# Predicted effects of interface mutations in a nanobody against the thiamine biosynthesis protein ThiS

The target was the thiamine biosynthesis protein ThiS from Chloroflexota, and the binder was a nanobody; each chain is numbered sequentially from its first residue.

Target sequence: MIRLVVNGKDIEMNEGTSVNDLIESYNLDTKFIAVGYNGDVIKKEDYQSTLLQDSDFVELVKPVGGG

Starting binder sequence: QVQLVESGGGLVQAGGSLRLSCAASGRTDEIHLMGWFRQAPGKEREIVGAITSKHDIVYYADSVRGRVTISRDYAQNTVYLQMNSLKPEDTAVYYCAATERRGSVDKFDPEDVDYWGQGTQVTVSS

A model of the two together, with the target as the first chain:
Amino acid sequence: MIRLVVNGKDIEMNEGTSVNDLIESYNLDTKFIAVGYNGDVIKKEDYQSTLLQDSDFVELVKPVGGG
Amino acid sequence: QVQLVESGGGLVQAGGSLRLSCAASGRTDEIHLMGWFRQAPGKEREIVGAITSKHDIVYYADSVRGRVTISRDYAQNTVYLQMNSLKPEDTAVYYCAATERRGSVDKFDPEDVDYWGQGTQVTVSS
């Protein structure tokens, strides 16, 4: 298990979990989300290849306007 | 259509450990989150922690963080709560909970719960 911060909360998950896996587990649509990864915005094409690490900092942001 | 059965509660001395089990049966394929809540005498039911059905994303409440571990056995449809370094304030009825509602693992509220177990008593003596 690795431990990281997601939207300001301490969250644990298995080693090898990708950003895409996290988005899927929260039932978020990859077309309508912005992802901050350790201070950098990453693009949808990188979600599957970006493996989360211990002590990472992730922001999952939905567009303003309630949907 | 989903039944949850808790086991593993009991009496333990402060500093001790217990492992609770929650066996899920029925149509479990639509469950999004499972987790554990507890209710101490005279208090409201509060979350202990939760786990997602996909990718085992886990959240722990601050009051238990570092002392509990949630894990899953997919073959037996069972979720475990390992509790260590138990304190008298951990005394409560512990409830297994499940929901089909999607969302962040850290936002599992009692009003979102679709299925409750009957609860198992944990008593921590000083």

Structures and binding outcomes alike were computed from models, and none has been tested by experiment.

## D56→L/S104→V

The starting design served as the first reference, to be replaced only by a variant predicted to bind better. The first step changed two binder residues. D56, in CDR2, lay at the edge of the interface, with only marginal contact to target M1, E12, M13 and N14. S104, in CDR3, packed against target Y26.

Relative to the reference, D56→L/S104→V was predicted to bind worse. Neither new side chain was placed with confidence, so the contacts do not explain the result. Because the mutations were made together, the loss cannot be assigned to either one. The reference was unchanged.

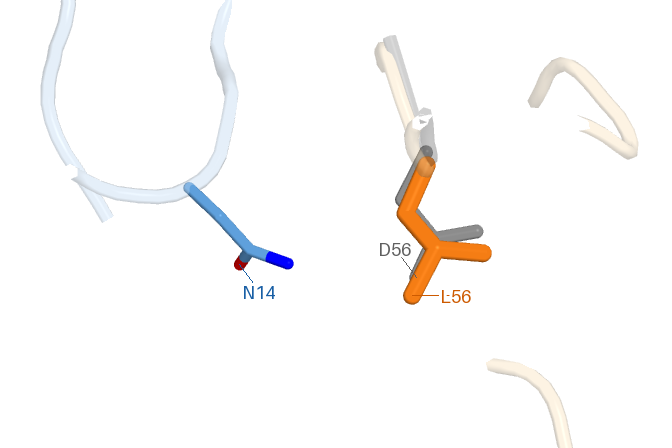
Close-up of D56→L beside target N14, with the old side chain in gray, the new one in orange and the target in blue. Throughout, dashed lines are the polar contacts of just the one model drawn; the text goes by what most predictions agree on, which may be fewer bonds.

## I57→K/S104→M

I57, in CDR2, packed on target M13 and L22, two nonpolar side chains. It was replaced by lysine, while S104, the CDR3 residue in contact with target Y26, became methionine.

Judged against the reference, the double variant's predicted hold on the target was much looser. The model gave no reliable position for K57 or M104. A charged lysine is poorly suited to nonpolar surroundings, which may have contributed, but the share due to S104→M is unknown. The reference stayed as it was.

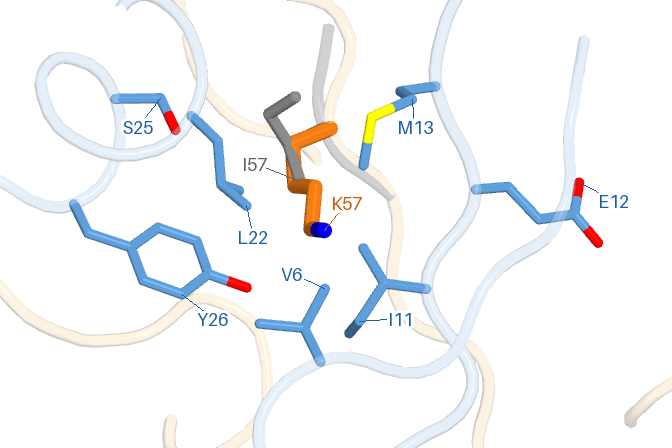
Close-up of I57→K, laid onto the earlier design's pose, near target M13 and L22.

## T52→N

T52, in CDR2, packed on target S25, a small polar residue in a helix. Asparagine kept the position polar but brought a larger side chain ending in an amide.

In the binder, T52→N was predicted to weaken binding to the target. The contact with target S25 could no longer be modelled with confidence. The bulkier amide may have fitted less well beside the small serine, although the uncertain pose leaves this open. The mutation was not kept.

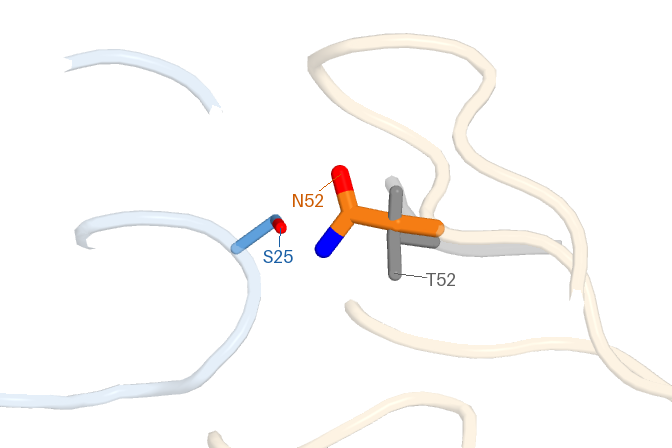
Close-up of T52→N beside target S25.

## D106→R

D106, in CDR3, packed on target K9, placing a negative side chain next to a positive one. Arginine reversed the charge on the binder's side.

The D106→R variant looked like a far worse binder than the reference, according to the prediction. The arginine had no dependable pose. The likely reason is electrostatic: two positive side chains repel each other, whereas aspartate and lysine attract. The reference was retained.

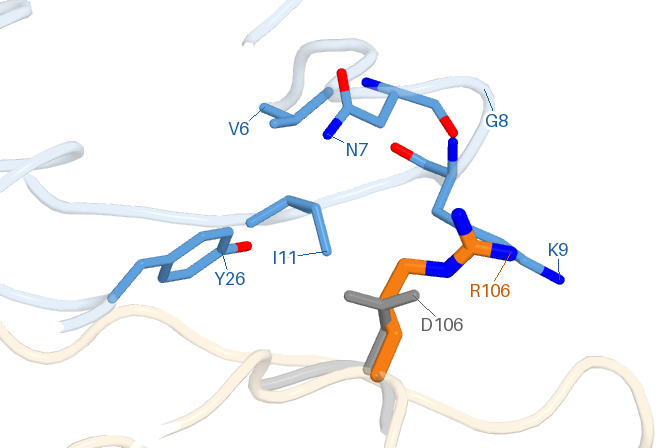
Close-up of D106→R, laid onto the earlier design's pose, near target K9.

## S104→P

S104 was next changed alone. In the reference this small, polar CDR3 residue packed on target Y26; proline replaced it with a rigid, nonpolar ring.

The S104→P variant was expected to bind the target more tightly than the reference. P104 still packed on target Y26, while binder R65, in the framework, no longer packed on target R3. The modelled contact at position 104 was therefore the same before and after, and does not itself account for the gain. Proline's rigidity may have helped by holding the loop in a suitable shape. S104→P was carried forward, and the new reference contained P104.

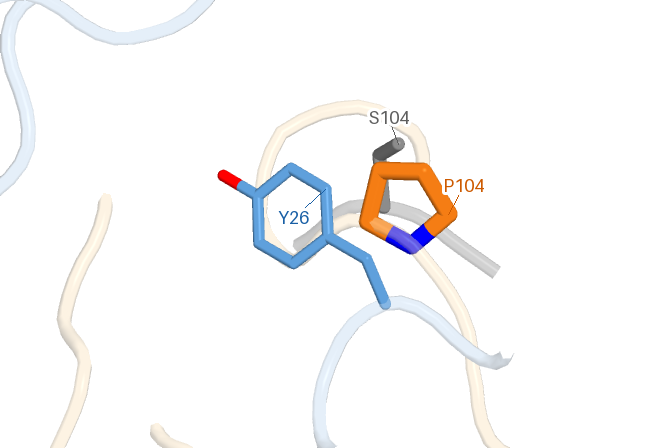
Close-up of S104→P beside target Y26.

## I57→V

With P104 in place, I57 still packed on target M13 and L22 from CDR2. Valine is also nonpolar and branched, but is one carbon shorter.

With I57→V introduced, the predicted affinity of the binder for the target fell sharply. The valine was not confidently placed, so its contacts could not be compared directly with those of isoleucine. The smaller side chain probably filled the space beside target M13 and L22 less completely. Isoleucine was kept.

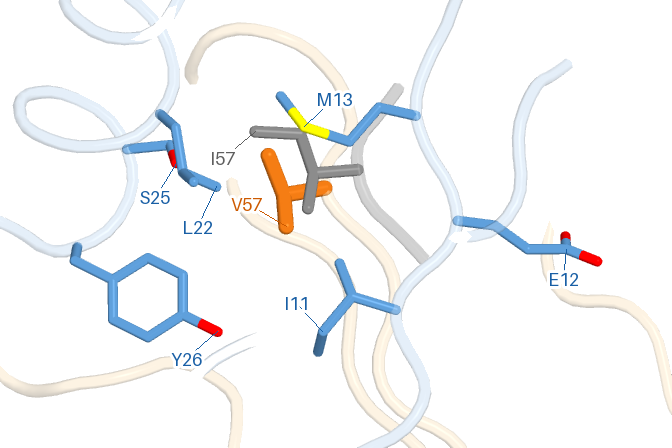
Close-up of I57→V near target M13 and L22.

## H32→W

H32, in CDR1, made no steady contact with the target. Tryptophan put a much larger aromatic side chain at this position.

Relative to the reference, H32→W was predicted to bind better. W32 packed on target S25 and N27, bringing CDR1 into the interface. Elsewhere, binder I57 also came to pack on target S25, and R102 formed a hydrogen bond through its backbone to target N27, while V105 lost its packing on target I11. The large tryptophan surface probably accounted for the new CDR1 contacts. H32→W joined S104→P in the reference.

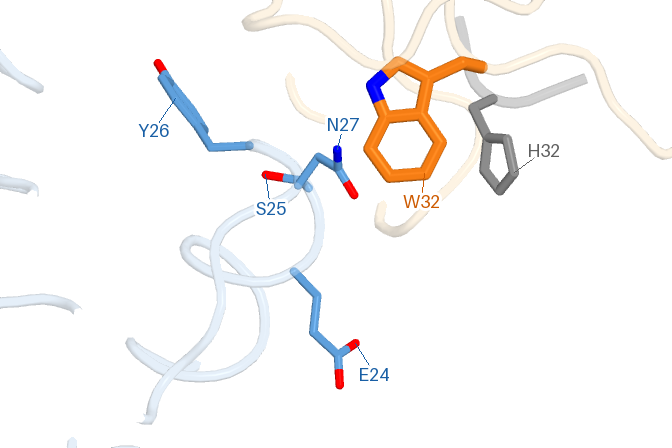
Close-up of H32→W near target S25 and N27.

## I57→R/R102→E

In the new reference, I57 packed on target M13, L22 and S25. R102, in CDR3, packed on target N27 and hydrogen-bonded to it through its backbone. The step placed a positive charge at position 57 and changed position 102 from positive to negative.

Judged against the reference, the I57→R/R102→E variant's predicted hold on the target was far looser. Neither replacement had a trustworthy pose. Arginine's charge was probably unfavorable beside nonpolar M13 and L22, but the pair does not show how much R102→E contributed. Both original residues were retained.

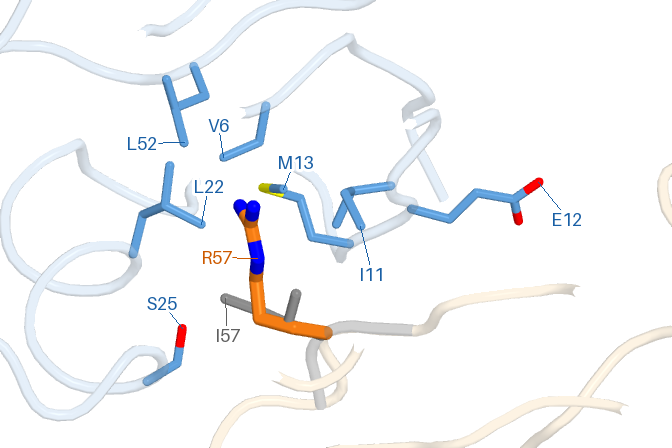
Close-up of I57→R, laid onto the earlier design's pose, near target M13, L22 and S25.

## Y59→K

Y59, in CDR2, packed its aromatic side chain on target I11, a nonpolar strand residue. Lysine substituted a flexible chain with a positive charge.

In the binder, Y59→K was predicted to weaken binding to the target greatly. K59 still packed on I11, and binder K54 even gained a salt bridge with target E24. The contacts alone would not have suggested so large a loss. A plausible reason is that lysine lacks the broad aromatic face that tyrosine offered to I11. The reference kept Y59.

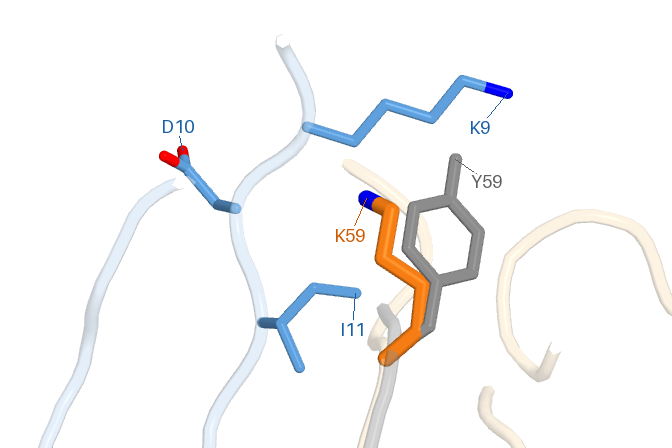
Close-up of Y59→K near target I11.

## D106→L

D106 still packed on target K9 from CDR3. Leucine removed the negative charge but kept a side chain of moderate size.

The D106→L variant looked like a far worse binder than the reference in the computed comparison. The position of the leucine was uncertain. A nonpolar side chain cannot offer K9 the opposite charge that aspartate provided, which probably explains part of the loss. D106 was kept.

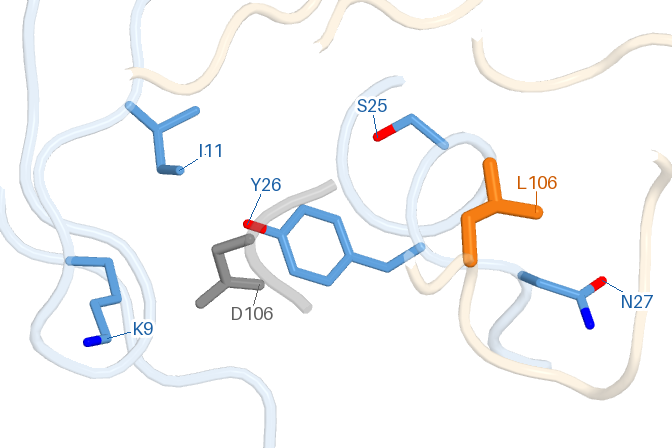
Close-up of D106→L, laid onto the earlier design's pose, near target K9.

## D106→G

Glycine at the same CDR3 position removed the side chain altogether, and with it the acidic group that packed against target K9.

The D106→G variant was expected to bind the target much less tightly than the reference. No firm contact was modelled for G106. The result is consistent with a need for aspartate's negative charge, though glycine could also have made the loop more flexible. The reference did not change.

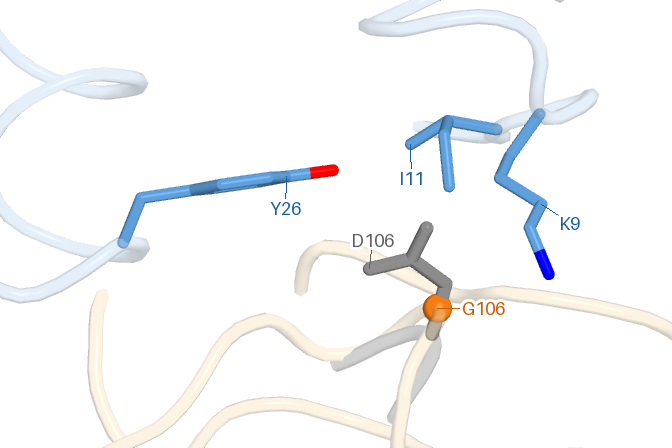
Close-up of D106→G near target K9.

## I57→V with W32 in place

I57→V was tried again, now in the reference carrying both P104 and W32. Here I57 packed on target M13, L22 and S25.

With I57→V introduced, the predicted affinity of the binder for the target again dropped steeply. This time the valine was placed clearly: it packed on M13 and S25 but not on L22. The missing contact fits the inference that valine is slightly too short for this site. I57 remained in the reference.

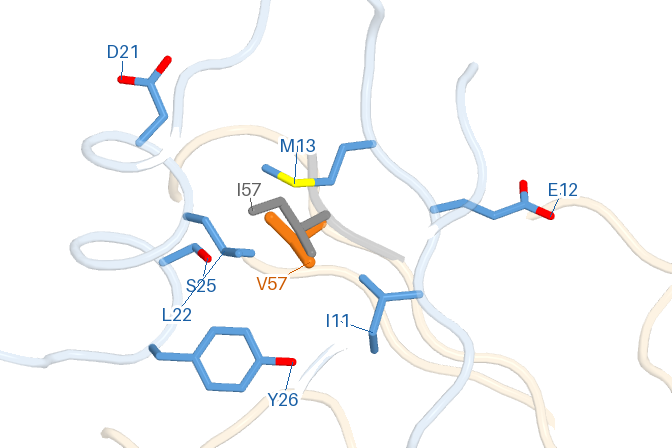
Close-up of I57→V near target M13, L22 and S25.

## I57→E/Y59→R

Two neighboring CDR2 contacts were changed together. I57, which packed on target M13, L22 and S25, became a negatively charged glutamate. Y59, which packed on target I11, became a positively charged arginine.

Relative to the reference, I57→E/Y59→R was predicted to bind far worse. Neither new side chain was modelled reliably. Both mutations put charge where nonpolar or aromatic side chains had met nonpolar target residues, a likely but unseparated cause. The variant was not carried forward.

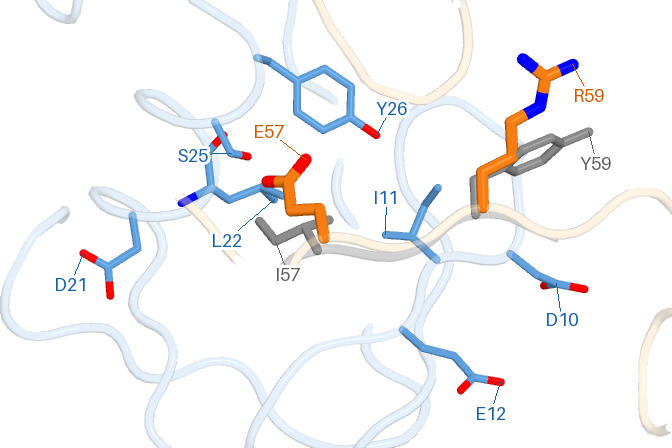
Close-up of I57→E/Y59→R, laid onto the earlier design's pose, near target I11 and L22.

## D56→V/Y59→I

D56 had only marginal contact with target M1, E12, M13 and N14, while Y59 packed on target I11. Valine and isoleucine made both CDR2 positions nonpolar and branched.

Judged against the reference, the D56→V/Y59→I variant's predicted hold on the target was much looser. V56 packed on N14, and I59 packed on K9 and I11. Binder K54 gained a salt bridge with target E24, Y60 a hydrogen bond to E12, and V105 a backbone-to-backbone hydrogen bond with S25. Against these gains, binder I57 lost its packing on M13 and S25, and V58 its packing on M1. The lost nonpolar contacts may have outweighed the new ones, but the two mutations cannot be separated. The reference was left unchanged.

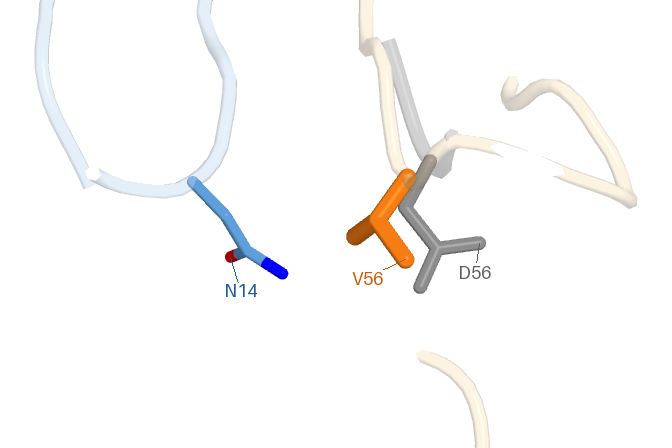
Close-up of D56→V beside target N14.

## Y59→F

Phenylalanine kept the aromatic ring of Y59, which packed on target I11, and removed only the hydroxyl group.

In the binder, Y59→F was predicted to leave binding to the target about as it was. F59 packed on I11 as tyrosine had. The hydroxyl therefore seemed to matter little, while the ring preserved the nonpolar contact. With no predicted gain, the reference kept tyrosine.

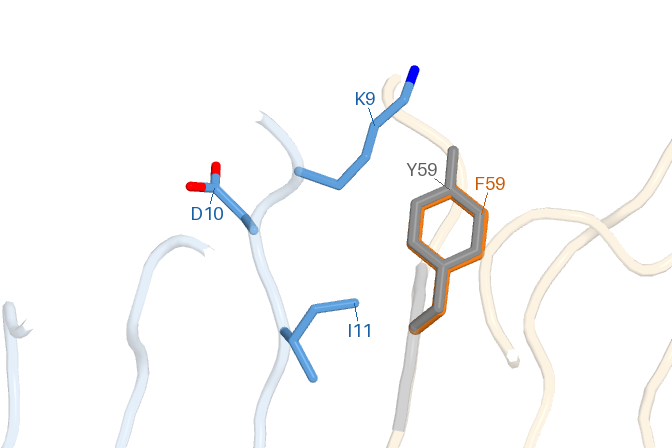
Close-up of Y59→F near target I11.

## T52→I/I57→L

T52 packed on target S25, and I57 on target M13, L22 and S25. The step made position 52 larger and nonpolar, and exchanged isoleucine at 57 for leucine, which has the same size but a different branching pattern.

The T52→I/I57→L variant looked like a far worse binder than the reference, by prediction. Neither residue had a well-defined pose. Bulky isoleucine may have suited the neighborhood of small, polar S25 poorly, but the pair leaves the effect of I57→L unresolved. Neither mutation was kept.

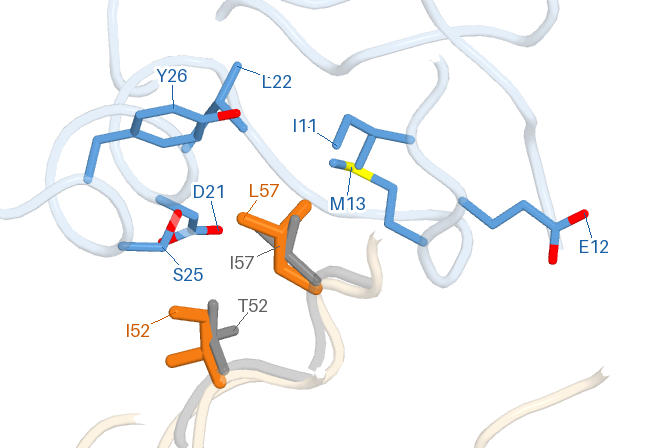
Close-up of T52→I/I57→L near target M13, L22 and S25.

## H55→Y/V58→I

H55, in CDR2, packed on target D21 and hydrogen-bonded to E24. V58, in the same loop, packed on target M1 and shared a backbone-to-backbone hydrogen bond with E12. Tyrosine and isoleucine replaced them.

The H55→Y/V58→I variant was expected to bind the target more tightly than the reference. Y55 packed on and hydrogen-bonded to both D21 and E24. I58 kept the contacts of V58. Binder K54 now packed on E24 and formed a salt bridge with it, while I57 lost its packing on S25. The larger, polar tyrosine probably helped to extend the contacts with the acidic pair, though the pair of mutations does not isolate its effect. Both were carried forward.

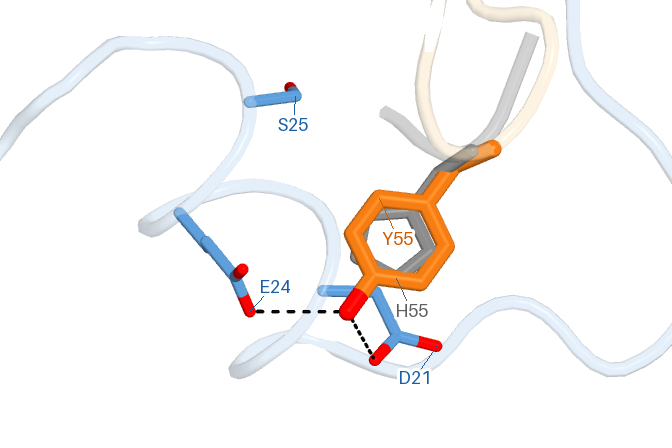
Close-up of H55→Y near target D21 and E24.

## G103→H

G103, in CDR3, came only marginally near target S25 and Y26. Histidine added a polar, aromatic side chain there.

With G103→H introduced, the predicted affinity of the binder for the target held roughly steady. H103 had only slight contact with S25. The added side chain apparently found little to engage, which fits the absence of a clear change. The reference kept G103.

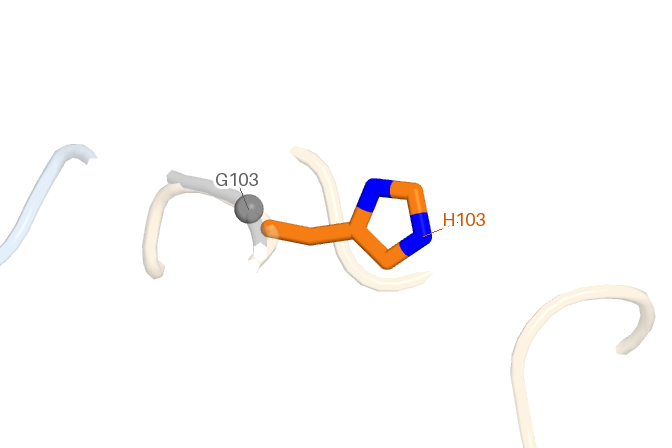
Close-up of G103→H, with no target residue close enough to be drawn.

## The final design

The best design overall was therefore the reference set by H55→Y/V58→I. It combined H32→W, H55→Y, V58→I and S104→P, and was predicted to bind far better than the starting design.

Final binder sequence: QVQLVESGGGLVQAGGSLRLSCAASGRTDEIWLMGWFRQAPGKEREIVGAITSKYDIIYYADSVRGRVTISRDYAQNTVYLQMNSLKPEDTAVYYCAATERRGPVDKFDPEDVDYWGQGTQVTVSS

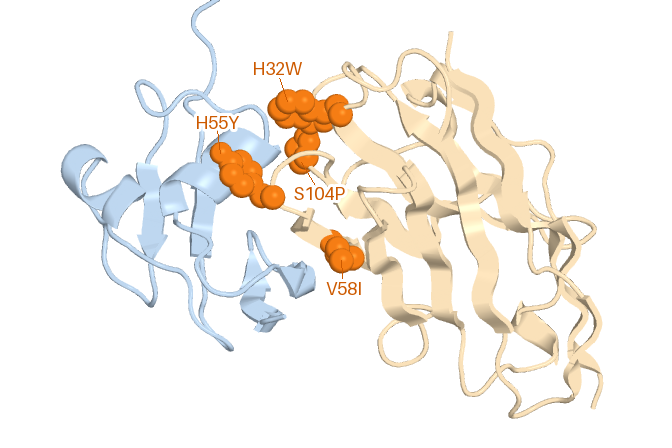
The whole final complex, with the target in pale blue, the binder in pale orange and the side chains that differ from the start as orange spheres.

## What this target wants from a binder

The predictions favor a nonpolar center in CDR2. Position 57 faced target M13 and L22 and favored isoleucine: valine alone was predicted to be far worse in two backgrounds, and the pairs containing leucine, lysine, arginine or glutamate also fared badly. Position 59 favored an aromatic ring against target I11. Phenylalanine was predicted to serve about as well as tyrosine, whereas lysine was not, and the pairs with arginine or isoleucine were also far worse.

Around this center, charge and size mattered. Position 106 favored aspartate opposite target K9, since arginine, leucine and glycine were each predicted to cost much affinity. At position 52, threonine beside target S25 was preferred to asparagine, and a pair containing isoleucine fared worse still. Tyrosine at 55, facing D21 and E24, is a promising choice, but it was tested only together with isoleucine at 58.

At the edges, tryptophan at 32 added useful contacts with S25 and N27, and proline at 104 was favored beside Y26. Valine and methionine at 104 appeared only in losing pairs, so they are not ruled out. The same caution applies to leucine and valine at 56, and to glutamate at 102. Position 103 offered little either way. Above all, the predictions advise against placing charge beside M13 and L22, trimming I57, or giving up the negative charge opposite K9.